# Reviewing a nanobody against a Burkholderia toxin

The site on this Burkholderia toxin posed a mixed chemical problem. Hydrophobic side chains from its helices and a neighboring strand lay among glutamates, so a binder had to cover nonpolar surface without burying unpaired carboxylates. All structures and outcomes described here were computed, not measured in a laboratory.

Target sequence: MPAKVRVVRLTPLAETDLEEIWLYTFETWSIEQAERYVGELTAAFERLARGEWVGRPSRARDGYLRCLVGSHVVFFRETAHTLDVIRVLHQRMDVDRYL

Starting nanobody: QVQLVESGGGLVQPGGSLRLSCAASGFTFSKFHMNWVRQPPGKGLEWVSGISRFIGYATYADSVEGRFTIIRDNDKKMVYLQMTSLKTEDTAVYYCAKDNGGYFGSGPDLGDLDSEGQGTQVTVSS

Co-folded model of the target and the binder:
């Protein structure tokens, strides 16, 4: 089992991204789907923080990592003690415009 | 005026359980991330856990993950900390804190947290 655990942090923009994803999913399908899908996104944060999943380098910015989860890409940074979620953007969005 | 009132602390043996409560008033509770912090005897404040305002995403310090659960109830304006498998190192005064913005899930960044209450004492001793 991984011995190291980072604490997940969310930027204000990442928090807004998650809220918008929740609302869109709720309006399109149901409250149950919104909670399930956003739960899958936050579970991915925890897997990344534990080192169980590894992000790929993001070409949009040096030092950023990315991980595809469902229909969204999680953009994040790592420090020794934290996993900082920078944005959660739909996989079809122009990352140069939003990052 | 912001008020946070902690309760539910007590004396418990190692391996025991407690549930802390925090009653909030004087602000729009649902618009703020909420946190638990603690102060062990003779030491500074340590962040314990946080829970986000809208989606209810919870994060934990490494030392308590798997043993503690943070819960919020926006209708009752309450935050809880369910503690299990308590250890002597969990002995501290526990405070709930309102987040003033910035990053959610602060860990070492205690400067963004407002602790307004007197706290509740948890003592874990044989």
């Amino acid at each position: 089992m991984p011995a190291k655990v980072r604490v997940v942090r969310l930027t204000p923009l990442a928090e807004t991204d998650l809220e918008e994803i929740w609302l869109y999913t709720f309006e399109t399908w149901s409250i149950e789907q919104a909670e399930r899908y956003v739960g899958e996104l936050t579970a991915a944060f925890e897997r990344l923080a534990r080192g169980e999943w590894v992000g790929r380098p993001s070409r949009a910015r040096d030092g950023y990592l990315r991980c595809l989860v469902g229909s969204h890409v999680v953009f994040f940074r790592e420090t020794a003690h934290t996993l900082d979620v920078i944005r959660v953007l739909h996989q079809r969005m122009d990352v140069d415009r939003y990052l | 005026q912001v008020q946070l009132v902690e309760s539910g602390g007590g004396l418990v043996q190692p391996g025991g359980s407690l549930r802390l409560s925090c009653a909030a008033s004087g602000f729009t509770f649902s618009k703020f991330h909420m946190n638990w912090v603690r102060q062990p005897p003779g030491k500074g404040l340590e962040w314990v856990s946080g829970i986000s305002r809208f989606i209810g995403y919870a994060t934990y310090a490494d030392s308590v993950e798997g043993r503690f659960t943070i819960i919020r109830d926006n209708d009752k304006k309450m935050v809880y900390l369910q503690m299990t498998s308590l250890k002597t190192e969990d002995t501290a005064v526990y405070y709930c804190a309102k987040d003033n913005g910035g990053y959610f899930g602060s860990g070492p960044d205690l400067g963004d947290l407002d602790s307004e209450g007197q706290g509740t004492q948890v003592t874990v001793s044989s």

Numbering runs sequentially along each chain rather than by an antibody scheme, and residues belong to the nanobody unless labeled as the target's. Each variant was built on, and compared with, the best design so far, called the incumbent.

## Variant 1

R53N/F54I/Y57L/G102L replaced an arginine paired with target E19, a phenylalanine against target E19, W22 and L23, and a tyrosine that covered target V8, T42 and F45 and hydrogen-bonded to target E46. G102 had only grazed target L10 and P12. The variant ranked lower and had no reliable pose. Losing a charge and two rings probably contributed, though no substitution could be singled out.

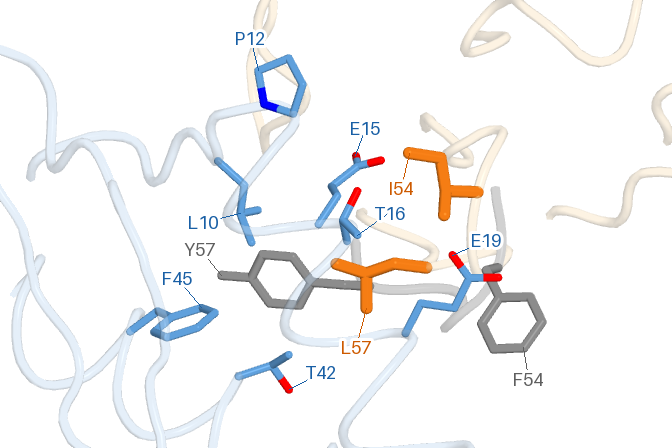
Y57L and F54I near target E19, T42 and F45, with old side chains gray, new ones orange and target residues blue. Only one of the repeated predictions is pictured each time, with dashes for its possible hydrogen bonds; the description keeps to bonds found in a majority of the models.

## Variant 2

G56L added a side chain where glycine had made no lasting target contact. It ranked far higher and became the incumbent. Leucine made no lasting contact either, and Y103 lost its packing against target T11, so the contacts did not explain the gain. Replacing a flexible glycine may have steadied the loop carrying I55 and Y57.

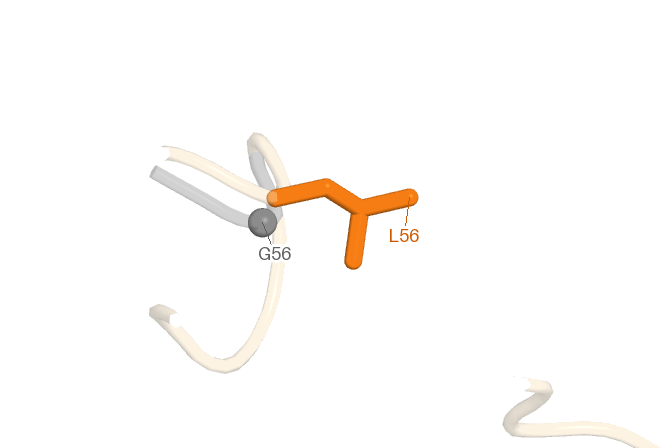
G56L, with no target residue close enough to draw.

## Variant 3

Y57N/T59S removed the ring lying against target V8, T42, F45 and E46 and trimmed a threonine that brushed target E46. The pair was predicted to be severely damaging, and no dependable complex emerged. Asparagine was probably too short to replace tyrosine's packing or hydrogen bond, although T59S was not tested separately.

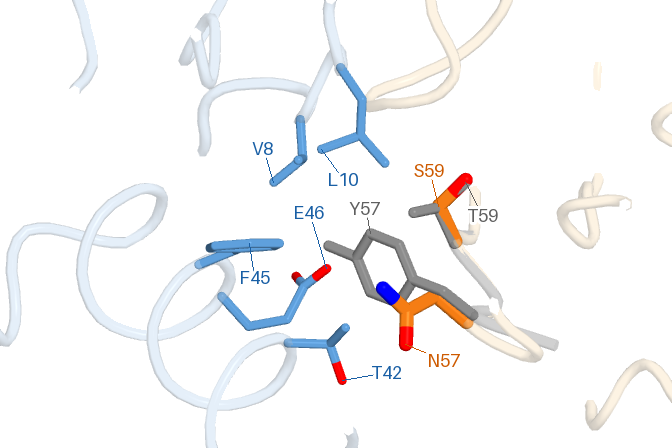
Y57N/T59S overlaid on the incumbent's pose, near target V8, T42, F45 and E46.

## Variant 4

In F32Y/H33N/L56N/L110D, only H33 had held a steady contact, a hydrogen bond to target E15. The variant ranked far worse and could not be placed with confidence. Giving up the beneficial L56 was one plausible cause among the four changes.

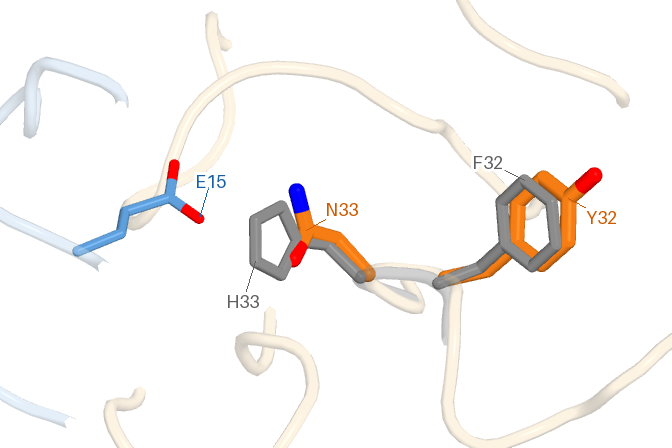
H33N and F32Y overlaid on the incumbent's pose, with target E15.

## Variant 5

R53H/G102F replaced the arginine that bridged target E15 and E19 in the incumbent, along with a glycine skimming target P12. It ranked lower. F102 packed against target P12 and Y103 regained target T11, but H53 hardly reached the glutamates, and F104 lost its backbone hydrogen bond to target E15. The added packing apparently could not offset a shorter, mostly neutral side chain facing two acids.

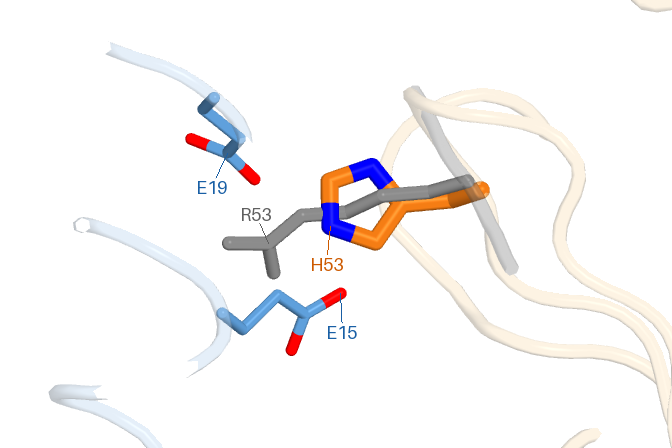
R53H beside target E15 and E19.

## Variant 6

F32Y/Y103F added a hydroxyl to F32, which had no persistent target contact, and removed one from Y103, which rested on target R9. The exchange was predicted to be strongly deleterious. With no credible pose, the contacts could not explain why such modest changes cost so much.

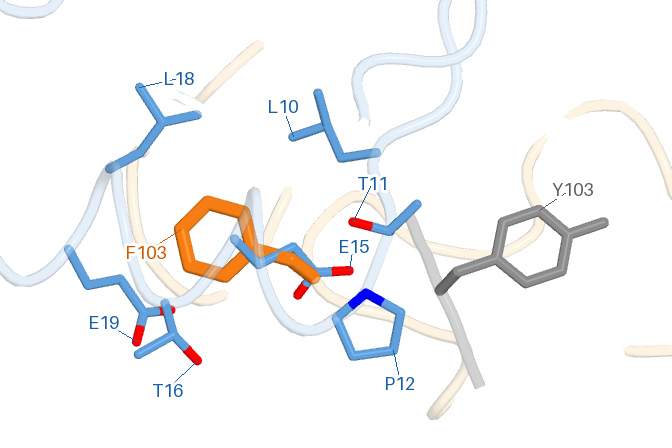
Y103F overlaid on the incumbent's pose, near target L10, T11, P12 and E15.

## Variant 7

Y57F deleted just the hydroxyl bonded to target E46, keeping the ring that covered target V8, T42 and F45. It ranked far lower, and the binding geometry became uncertain. This isolated change suggested that the hydrogen bond helped anchor the interface and that a phenyl ring alone was insufficient.

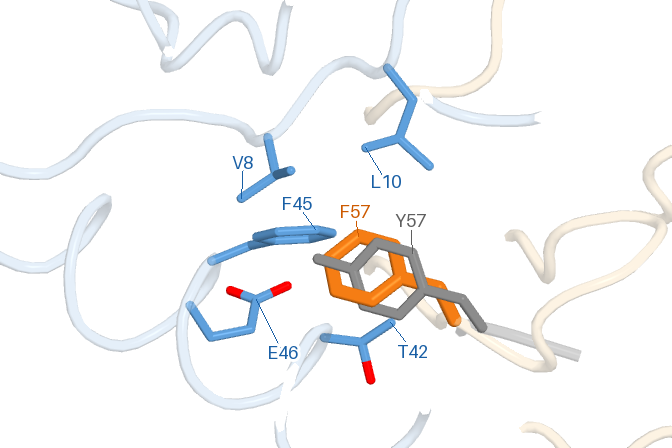
Y57F among target V8, L10, T42, F45 and E46.

## Variant 8

A58P replaced an alanine in marginal contact with target E46. The substitution was predicted to be highly damaging and left no well-defined pose. Proline restricts the backbone and lacks an amide hydrogen, so it may have displaced neighboring Y57.

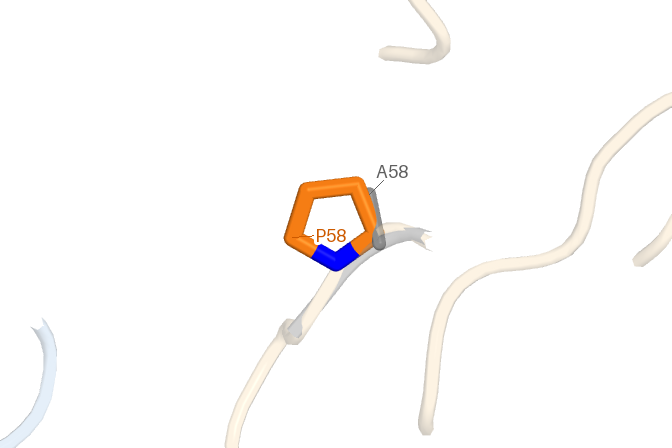
A58P overlaid on the incumbent's pose, with no target residue close enough to draw.

## Variant 9

H33N/R53Y/F54L/Y103K altered, respectively, a hydrogen bond to target E15, salt bridges to target E15 and E19, packing around target W22, and packing against target R9. The combination ranked far worse, without a trustworthy pose. Removing a positive charge from the acids while adding one near the target's arginine was plausibly a poor electrostatic trade.

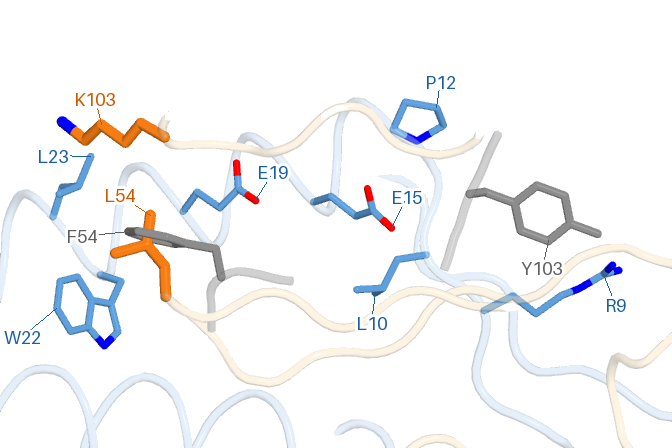
F54L and Y103K, with target R9, E19, W22 and L23.

## Variant 10

I55K/A58R introduced positive charges where isoleucine had nestled among target L18, E19, W22 and V38 and alanine had grazed target E46. It was predicted to be strongly deleterious, and no convincing pose remained. Despite the nearby glutamates, the surroundings of I55 were largely nonpolar and probably made a lysine costly to bury.

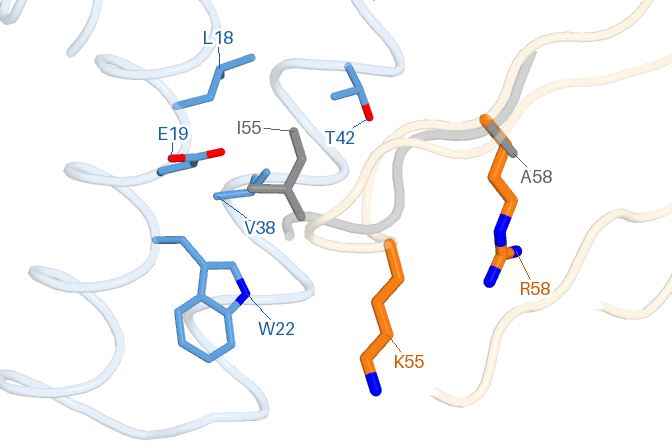
I55K/A58R overlaid on the incumbent's pose, near target L18, E19, W22 and V38.

## Variant 11

Y103G stripped away the side chain resting on target R9. The variant ranked far lower and had no reliable placement. In this background, the loop apparently depended on tyrosine's packing, on its more restricted backbone, or on both.

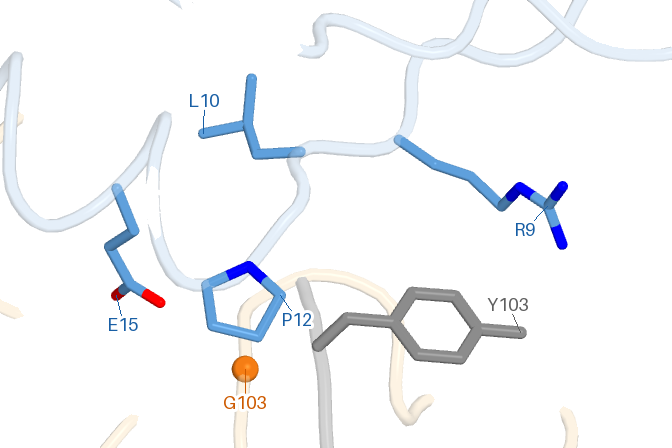
Y103G near target R9, L10, P12 and E15.

## Variant 12

F32Y/H33N/A58K/P108Y changed the histidine bonded to target E15 and three peripheral residues: F32 had no steady partner, A58 brushed target E46, and P108 brushed target V7. The set was predicted to be severely damaging. Its pose was unresolved, and the loss could not be assigned to any one substitution.

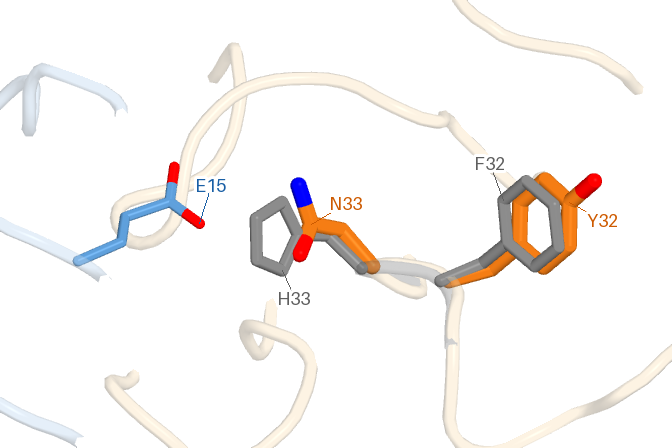
H33N and F32Y superimposed on the incumbent's pose, with target E15.

## Variant 13

H33S/F54L/I55L/G102R replaced the hydrogen-bond partner of target E15, both hydrophobic residues against target W22, and the glycine near target P12. It ranked far worse, with no settled binding mode. Serine may have been too short, or the leucines the wrong shape, but the added arginine could equally have interfered.

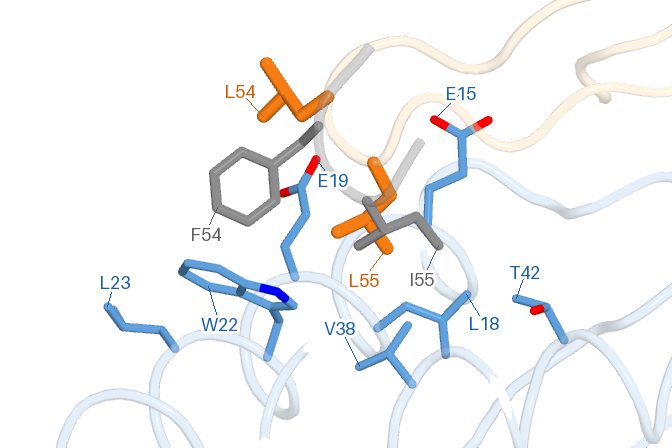
I55L and F54L near target L18, E19, W22, L23 and V38.

## Variant 14

Y57W enlarged the aromatic residue that covered target V8, T42 and F45 and bonded to target E46. It ranked lower. Tryptophan kept the packing and reached target L10, but lost the hydrogen bond. Elsewhere, Y103 gained target L10 and T11, S106 formed a backbone hydrogen bond with target V8, and F104 stopped packing against target L10. The larger ring may have partly compensated for the missing hydroxyl, as phenylalanine had not.

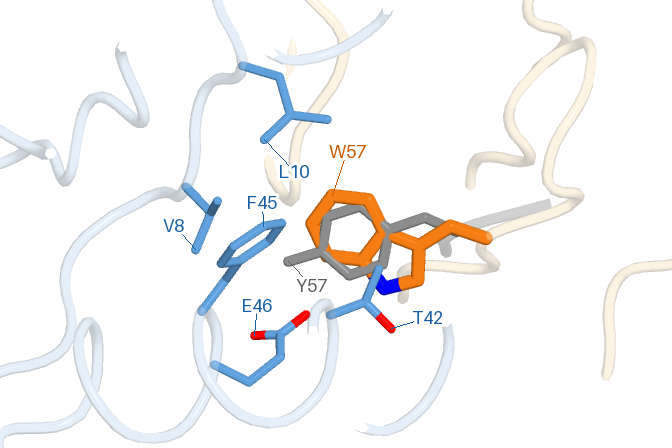
Y57W among target V8, L10, T42, F45 and E46.

## Variant 15

H33N/Y57F/S106G/D114I changed the hydrogen-bond partners of target E15 and E46, plus S106 and D114, which lacked stable target contacts. The variant ranked far lower and gave no dependable pose. Y57F had been very damaging alone and could have accounted for this, so little was learned about its companions.

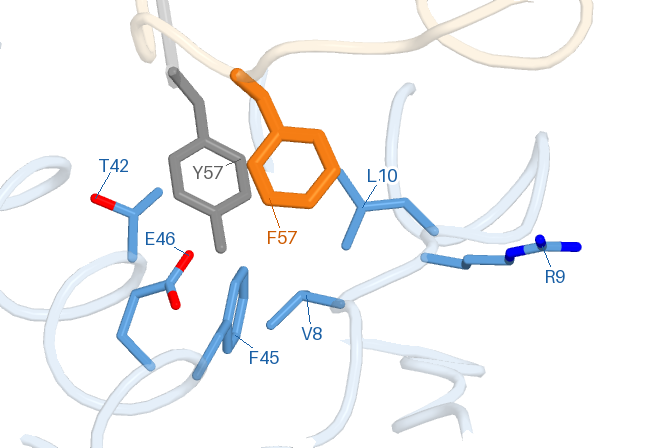
Y57F near target V8, R9, T42, F45 and E46.

## Variant 16

H33N/S52M/F54M/Y103G replaced the histidine bonded to target E15, a serine without a steady partner, the phenylalanine against target E19, W22 and L23, and the tyrosine on target R9. The combination was predicted to be advantageous and became the incumbent.

N33 kept the hydrogen bond, M54 kept the packing, and M52 reached target L10, E15 and L18. G103 made only glancing contacts, while W47 regained packing it had made against target V7 in the starting design. Methionine's flexible, nonpolar chain at position 52 may have filled space that serine could not, making Y103 dispensable, but no variant isolated it. Y103G had been strongly deleterious alone, so its effect evidently depended on context.

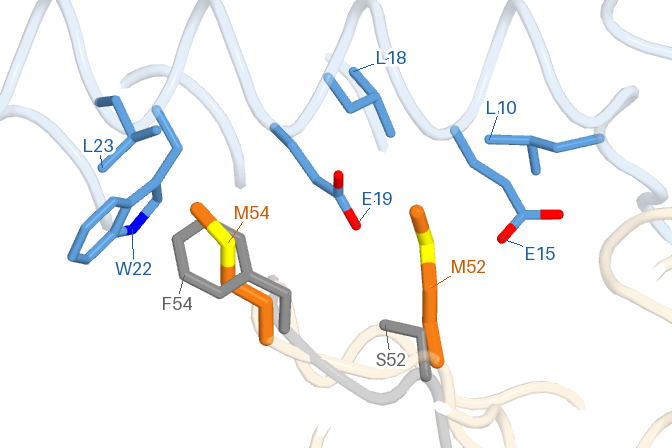
F54M and S52M near target L10, E15, L18, E19, W22 and L23.

## Variant 17

G101E placed an acid where glycine had lightly touched target P12. It was predicted to be neutral and was not kept. E101 found no lasting target partner and probably faced solvent. A salt bridge appeared between D109 and target R9 without improving the ranking.

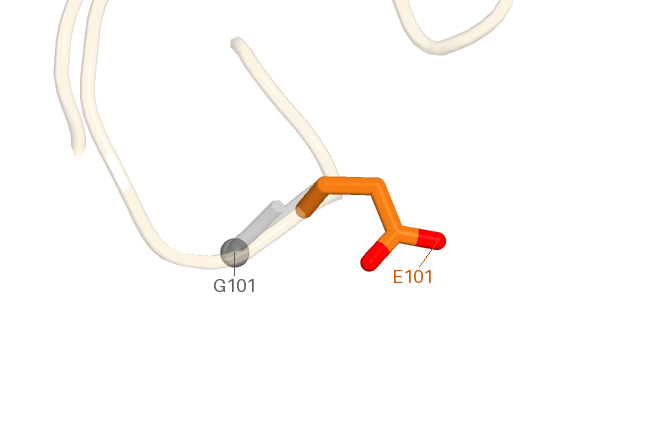
G101E, with no target residue near enough to show.

## Variant 18

L56R/P108Y changed two residues with no steady target contact in the incumbent. The pair ranked higher and was kept. R56 packed against target E35 and formed a salt bridge with it, Y108 lay against target V7, H81 and T82, and D109 paired with target R9. Both substitutions plausibly helped by widening the interface, though their shares were not separated. Arginine may also have preserved any loop stiffening that leucine had provided.

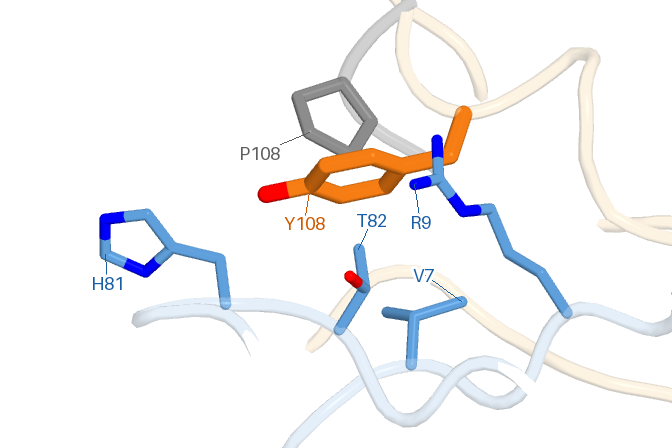
P108Y near target V7, R9, H81 and T82.

## What this target wants from a binder

The best design was variant 18, carrying H33N/S52M/F54M/G56R/Y103G/P108Y relative to the start. It ranked far higher than the starting nanobody, and its interface was predicted with confidence.

Final nanobody: QVQLVESGGGLVQPGGSLRLSCAASGFTFSKFNMNWVRQPPGKGLEWVSGIMRMIRYATYADSVEGRFTIIRDNDKKMVYLQMTSLKTEDTAVYYCAKDNGGGFGSGYDLGDLDSEGQGTQVTVSS

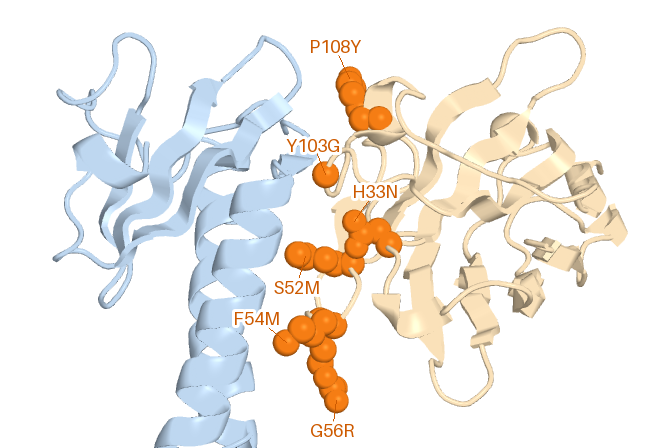
The final complex, with the target pale blue, the binder pale orange and side chains that differ from the start as orange spheres.

The predictions favored a nonpolar center, with M52 against target L10 and L18, M54 against target W22, and I55 among target L18, W22 and V38. The clearest preference was for tyrosine at position 57, combining a ring over target V8, T42 and F45 with a hydroxyl for target E46. Along the target's strand, F104 made a backbone hydrogen bond with target L10, while W47 and Y108 covered target V7.

Around that center, the favored design answered the target's charges: N33 hydrogen-bonded to target E15, R53 bridged target E15 and E19, R56 met target E35, and D109 met target R9. E65 and D99 remained near the like charges of target E46 and E15, respectively, and neither position was varied.

The predictions argued against replacing Y57, leaving glycine at 56 or putting proline at 58. Less directly, they disfavored removing the charge at 53 or adding one at 55. Verdicts on combined substitutions deserved caution, since H33N and P108Y each appeared both in far lower-ranked variants and in the best design.